User: The target is peroxiredoxin-5 from Bruchini: MIDPLELLETMDDIIATGSTLPSIALYEDTPEQKVFLSKTVVGKRVVIVGVPGAFTPDCTTIHLPGYVDHADILKEQGIDEIICISVNDPFVMKAWSTKLKASGKVRMLADTNAEFTLALGLACHLPVLGGVRSRRYSMVVYNEKVVHLKVEVDTSSLKCSLVEALEFPNLNII
The starting binder is a nanobody: QVQLVETGGGLVQPGGSLRLSCTASGFTLEYLTITWYRQAPGKQRELVAVIKRGGDETNYTDSVRGRFTISRDNTKNMVYLQMNSLKPEDTAVYYCNVRFFDSWGQGTQVTVSS

In silico complex, binder last:
């Protein structure tokens, strides 16, 4: 028979395309500014970028700068919002936004206790970063539904989630 | 940070039943995969049951299959472990947890004895 630990591992599940986002608070700038992405995405085309942590080297030097630098072009092409989510507190996310000059380009949202990330099935365990963190991913949401999700194979991978790898949804799918 | 709290343990005779509860302050359990574990004295902690987020896919370790039922009540933000036909071998401290959490609560003691 299968080891009970193996059974637990085979039950892993990631949010599917066609699903709506969980109604869980994220925080923007301060702990008092709640954002519910399930509401934010209503009637919009939104890019969501998940990262293992604010200020970490790959996130800060490659992954997020790509989205910041391309934000205006993406918005001209019909993206209403570009959002970065990380398991951090909102003060850290605001400081990171300042470092990246992300204001007006990419909204930086804190998943302070990892609840949103866990609900997506995109959590991972990084003890040296304090415990539960996010896998690296990019997601396109249109009309409240996940249209594309690309998840990196590990935290050091920078391929499918880069801005250069984004695919816009087909109009017939949206 | 998040604390999962187990309740409902106790002393019960063989063949009896107990219902354990798992609650959380500040988390919506509906969106989470919740796992029950148990640890008997001198033994390693073992998986007992799992309920996947979204509420209707479950699995069990072989020793409890058919006797234990994991369920959730999203209106109360609770996950349950219904334990029927209890045996002395089920004696353990029972814990609920969310995958990837490193910390464990106090658990709830279940003792099956004459």
């Amino acid at each position: 028979m299968i080891d009970p630990l193996e059974l637990l591992e085979t039950m892993d599940d990631i949010i599917a395309t066609g699903s709506t986002l969980p109604s869980i608070a994220l925080y923007e700038d301060t702990p008092e500014q709640k954002v519910f992405l399930s509401k934010t995405v209503v009637g919009k085309r939104v890019v969501i970028v998940g990262v293992p942590g604010a200020f970490t080297p790959d996130c800060t030097t490659i992954h997020l700068p790509g989205y910041v630098d391309h934000a205006d072009i993406l918005k001209e092409q019909g993206i209403d919002e570009i959002i970065c989510i990380s398991v951090n507190d909102p003060f850290v996310m605001k400081a990171w936004s300042t470092k990246l000059k992300a204001s007006g380009k990419v909204r930086m949202l804190a998943d302070t206790n990892a609840e949103f990330t866990l609900a997506l099935g995109l959590a991972c365990h990084l003890p040296v970063l304090g415990g539960v963190r996010s896998r690296r991913y990019s997601m396109v949401v249109y009309n409240e539904k996940v249209v594309h999700l690309k998840v990196e194979v590990d935290t050091s991978s920078l391929k499918c989630s880069l801005v250069e790898a984004l695919e816009f949804p087909n109009l017939n799918i949206i | 940070q998040v604390q999962l709290v187990e309740t409902g343990g106790g002393l019960v005779q063989p063949g009896g039943s107990l219902r354990l509860s798992c609650t959380a302050s500040g988390f919506t359990l509906e969106y989470l995969t919740i796992t029950w574990y148990r640890q008997a004295p001198g033994k390693q902690r073992e998986l007992v049951a799992v309920i996947k987020r979204g509420g209707d896919e479950t699995n069990y370790t072989d020793s409890v299959r058919g006797r234990f039922t994991i369920s959730r009540d999203n209106t109360k933000n609770m996950v349950y472990l219904q334990m029927n036909s209890l045996k002395p071998e089920d004696t353990a401290v029972y814990y609920c947890n969310v995958r990837f959490f490193d910390s464990w609560g106090q658990g709830t003691q279940v003792t099956v004895s004459s």
Where is the site?

Model: It spans the target's N-terminal region, including Leu8, Met11 and acidic Asp13, and a helix bearing Glu115 and Leu118, with His125 on a nearby strand. All structures and binding effects here come from computation, not measurement. Numbering is sequential along each chain, and residues are the binder's unless marked as the target's. The parent is the best design so far.

User: CDR1's Tyr31 contacts target Pro22, Ile24 and Ala119 and hydrogen-bonds to target Ser23's backbone; CDR3's Phe101 meets target Leu118. Does Y31W/F101M improve recognition?

Model: No, predicted recognition worsens, so the parent stays. Both replacements keep their packing partners, but the Ser23 bond disappears, as does Lys52's salt bridge to target Asp13. Losing the tyrosine hydroxyl may contribute.

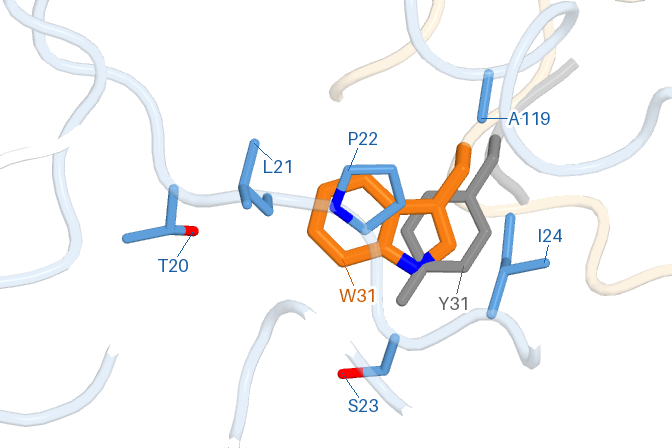
Y31W by target Pro22, Ser23 and Ile24, with the old side chain gray, the new orange and target residues blue. The close-ups each come from a single predicted structure, whose polar contacts are dashed; the description keeps to bonds found in a majority of the models.

User: CDR1's Phe27 rests against target Asn113 and Glu115. How would you describe the impact of F27T/Y31N/F101N, which also replaces those last two aromatics?

Model: Strongly negative, the predictions say, and the parent stays. No reliable pose emerges, perhaps because small polar groups cannot replace three rings' packing.

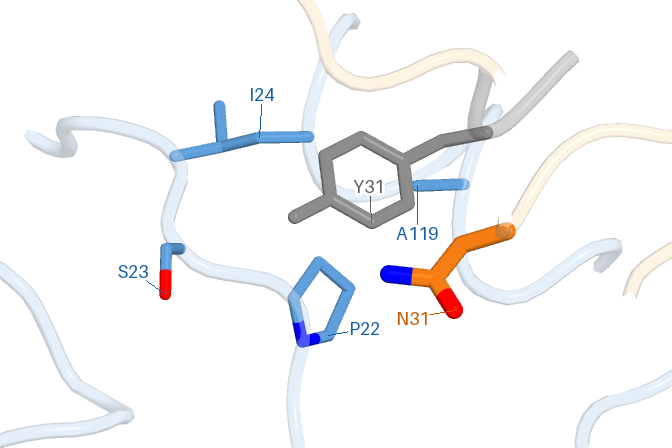
Y31N by target Pro22, Ser23, Ile24 and Ala119.

User: CDR2's Thr58 has no consistent target contact. What does T58G do to affinity?

Model: It sharply reduces predicted affinity and is dropped. The binder's placement becomes uncertain. Contacts don't explain this, though glycine may loosen the backbone.

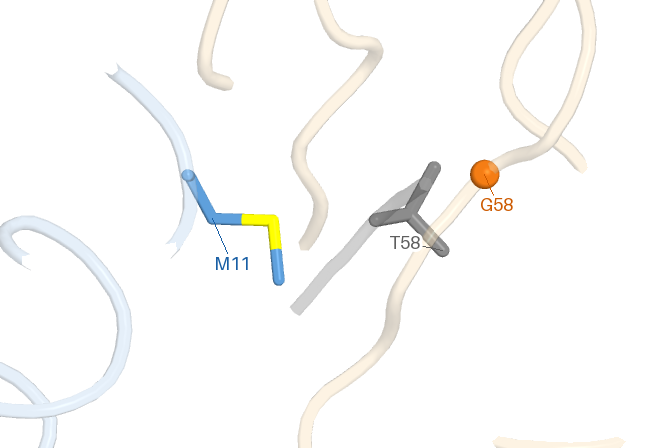
T58G near target Met11.

User: Phe27 contacts target Asn113 and Glu115, Leu32 meets target Leu118, and CDR2's Glu57 grazes target Met11. What's the verdict on F27W/L32P/E57P?

Model: Unfavorable: weaker predicted binding, so the parent stays. Trp27 meets target Glu115 and Leu118, but the prolines make little contact, and both Lys52 and Arg53 lose bonds to target Asp13. Proline may distort the loops.

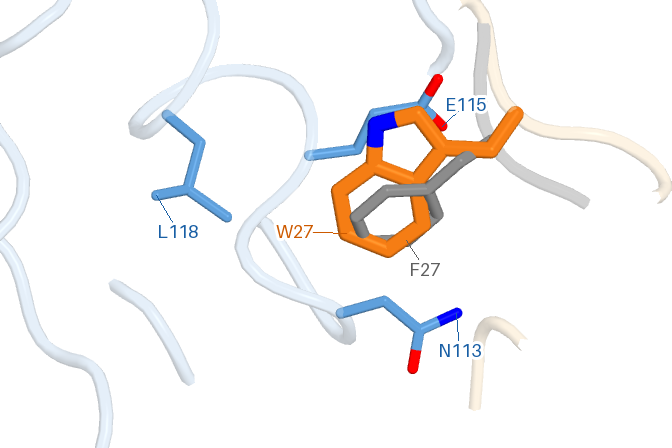
F27W by target Asn113, Glu115 and Leu118.

User: Does F27N alone, replacing that ring against target Asn113 and Glu115, outperform the parent?

Model: No, it is predicted to underperform badly and is dropped. With no dependable pose, one can only infer that the ring's packing matters.

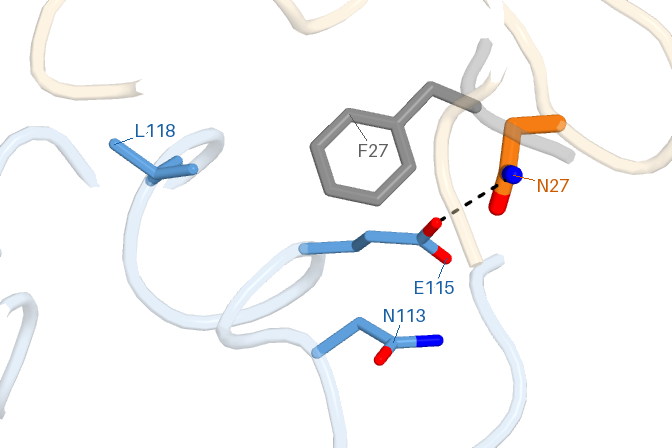
F27N by target Asn113, Glu115 and Leu118.

User: CDR2's Lys52 forms a salt bridge with target Asp13; CDR3's Asp102 touches and hydrogen-bonds to target His125. Does K52R/D102E improve recognition?

Model: Yes, predicted recognition improves, making this mutant the parent. Arg52 keeps the bridge and hydrogen-bonds to the target backbone at Leu8, Met11 and Asp12, while Glu102 keeps the histidine bond. Arginine's extra donors plausibly help, though neither replacement is tested alone.

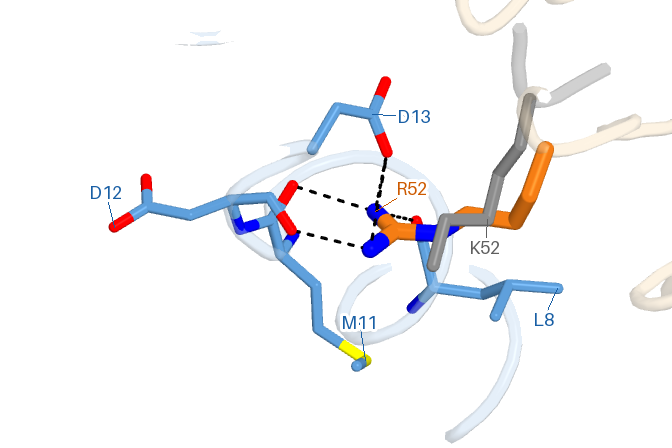
K52R by target Leu8, Met11, Asp12 and Asp13.

User: Phe100 lies against target Leu118, Ala123, Cys124 and His125, Phe101 now grazes target Leu118, and Glu102 bonds to target His125. What's the impact of F100G/F101Y/E102D?

Model: Positive, by prediction, so this becomes the parent. Gly100's backbone hydrogen-bonds to target His125, the restored Asp102 bonds to target Val132's backbone, and Tyr101 makes only light contacts. Shedding a ring may let CDR3 settle against these strands, but the three effects are not separated.

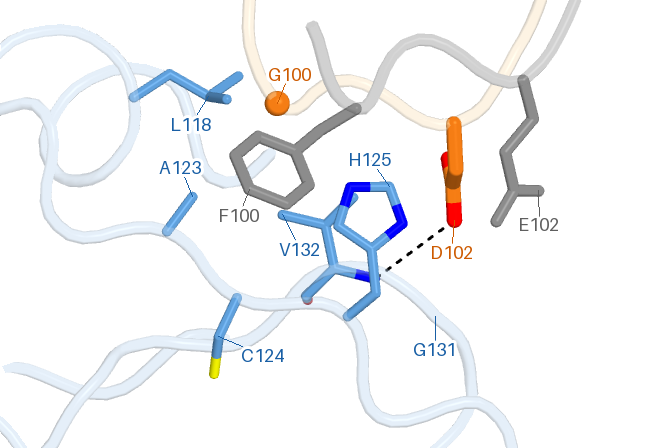
F100G/E102D by target Leu118, His125 and Val132.

User: CDR2's Gly55 makes no lasting target contact. What does G55D do to affinity?

Model: It raises predicted affinity and is carried forward. Asp55 makes no stable contact either, so the effect may be indirect. Thr33 gains packing against target Asp13, and Val50 and Arg52 against target Met11, while Arg99 loses a salt bridge to target Glu9.

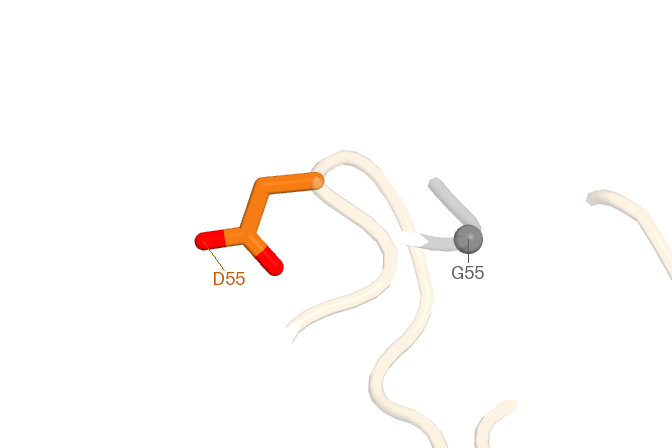
G55D, with the old binder overlaid on the new pose and no target residue close enough to draw.

User: CDR1's Thr33 touches and hydrogen-bonds to target Asp13. What's the verdict on T33N?

Model: Unfavorable: weaker modelled binding, so threonine stays. Asn33 only brushes target Asp12 and Asp13, and Arg52 and Arg53 lose contacts. The longer amide probably misplaces the hydrogen-bond donor.

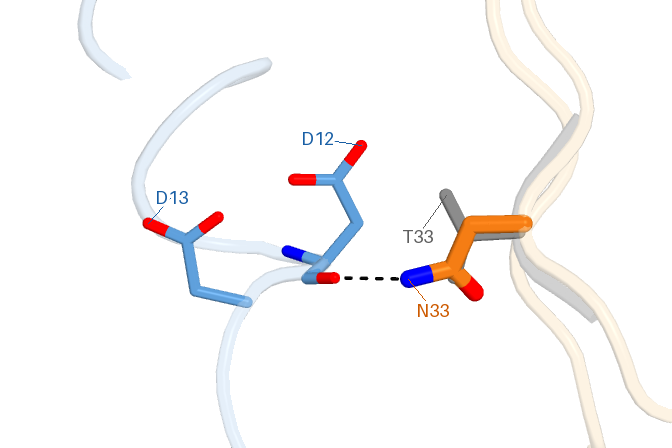
T33N by target Asp12 and Asp13.

User: CDR2's Arg53 hydrogen-bonds to the target backbone at Asp13, Ala119 and Leu120 and leans on target Ile15. Does R53L outperform the parent?

Model: No, it is predicted to fall far short and is dropped. No trustworthy pose remains. Leucine's side chain cannot donate hydrogen bonds, which likely breaks a link between the site's two halves.

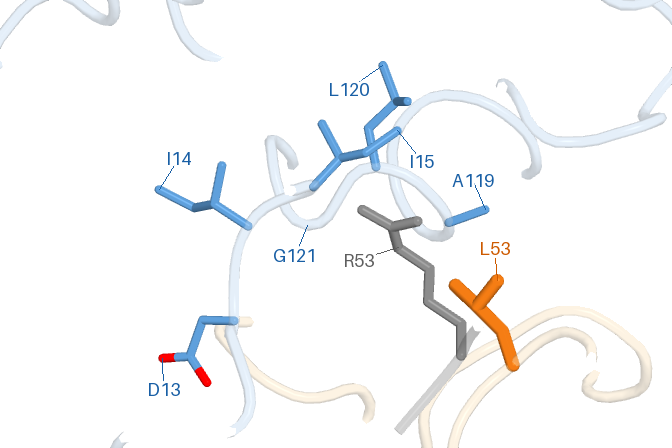
R53L by target Asp13, Ile15, Ala119 and Leu120.

User: Tyr101 now rests on target Leu118. Does Y101L improve recognition?

Model: No, predicted recognition worsens greatly, so tyrosine stays. Leu101 merely skims target Leu118, His125 and Val132. Asp102 loses its bond to target Val132, and Arg99 its salt bridge to target Asp13, suggesting that the ring braces CDR3.

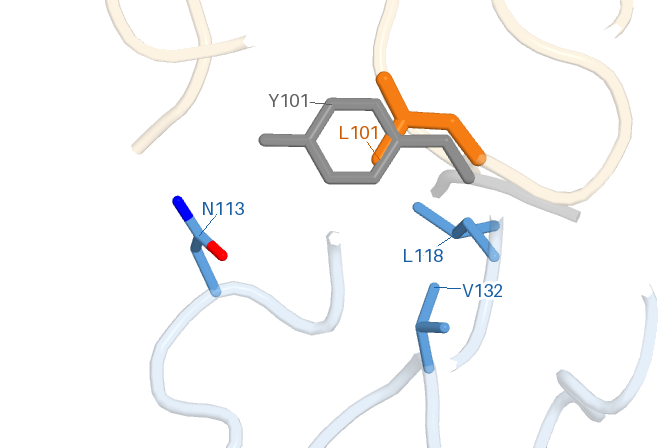
Y101L by target Asn113, Leu118 and Val132.

User: CDR3's Arg99 pairs with target Asp13 and bonds to the target backbone at Leu8 and Met11. How would you describe the impact of R99K?

Model: Positive in the predictions, and this mutant becomes the parent. Lys99 keeps the salt bridge and the Met11 bond, trading the other bond for packing against target Leu8 and Asp13. The slimmer cation may fit better.

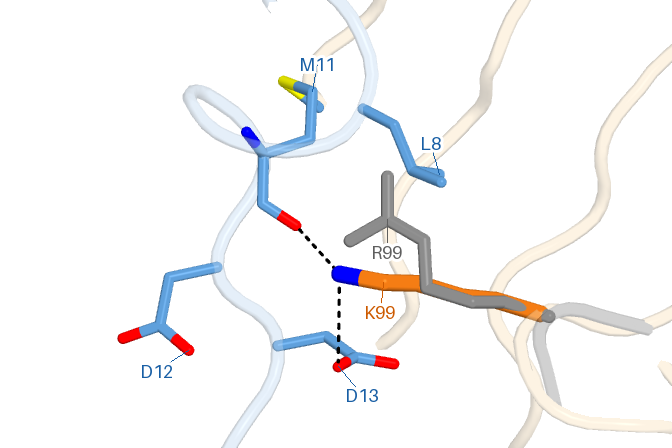
R99K by target Leu8, Met11 and Asp13.

User: Lys99 holds those contacts, and Thr58 grazes target Met11. What does T58V/K99R do to affinity?

Model: It reduces predicted affinity, so the parent stays. Val58 grazes the same methionine, while Arg99 keeps the bridge without packing against target Leu8. That fits a preference for lysine, though valine may contribute.

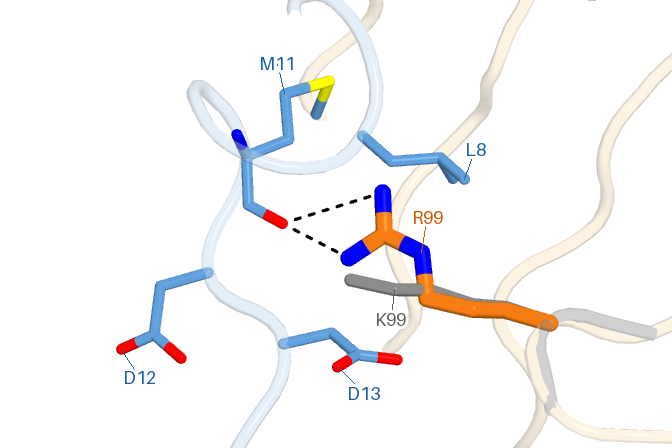
K99R by target Leu8, Met11 and Asp13.

User: In CDR1, Gly26 brushes target Glu115, and Tyr31 covers target Pro22, Ser23 and Ile24. What's the verdict on G26A/Y31M?

Model: Unfavorable: much weaker predicted binding, and the parent stays. The pose is unresolved. Methionine may lack the flat face this target loop suits, or alanine may strain CDR1.

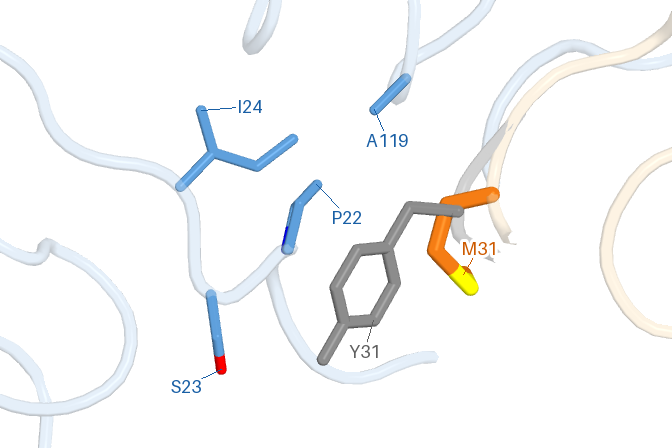
Y31M by target Pro22, Ser23 and Ile24.

User: CDR2's Asn59 contacts target Leu7 and Met11, and Tyr101 meets target Leu118. Does N59M/Y101M outperform the parent?

Model: No, it is predicted to underperform by a wide margin and is dropped. Met59 keeps both contacts, but Met101 only grazes target Leu118 and Val132, and Glu57 loses its packing against target Met11. The resemblance to Y101L suggests that the missing ring contributes.

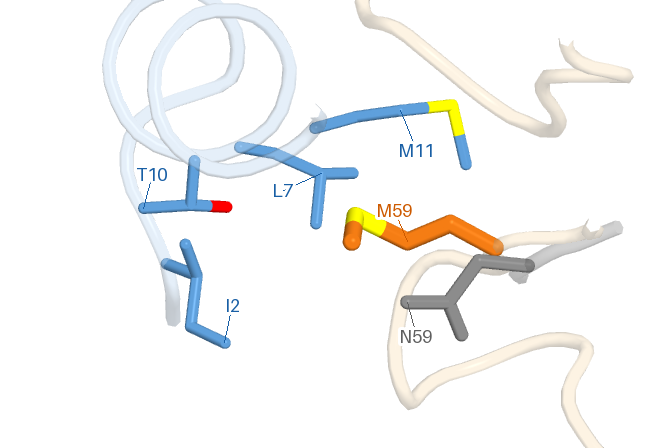
N59M by target Leu7 and Met11.

User: Which design is best overall?

Model: K52R/G55D/R99K/F100G/F101Y has a confidently modelled interface and is predicted to bind far better than the start: QVQLVETGGGLVQPGGSLRLSCTASGFTLEYLTITWYRQAPGKQRELVAVIRRGDDETNYTDSVRGRFTISRDNTKNMVYLQMNSLKPEDTAVYYCNVKGYDSWGQGTQVTVSS

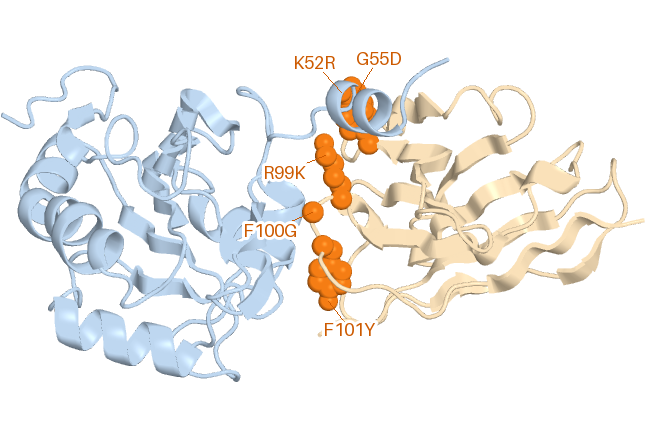
The final complex, with the target pale blue, the binder pale orange and side chains that differ from the start as orange spheres.

User: What does this target want from a binder?

Model: The predictions favor hydrogen-bond donors and positive charge around target Asp13 and the neighboring backbone: Thr33, Arg52 and Lys99, with Arg53 reaching across to target Ala119. They favor aromatic rings at binder positions 27 and 101, against target Leu118, and tyrosine at 31, over target Pro22 to Ile24. Gly100 is favored in combination with Tyr101 and Asp102, near target His125 and Val132, and Asp55 seems to help indirectly.

They disfavor removing those rings, putting leucine at 53 or asparagine at 33, and possibly introducing loop prolines. Glycine at 58 also fares badly, so even a position with little target contact may not be free to change.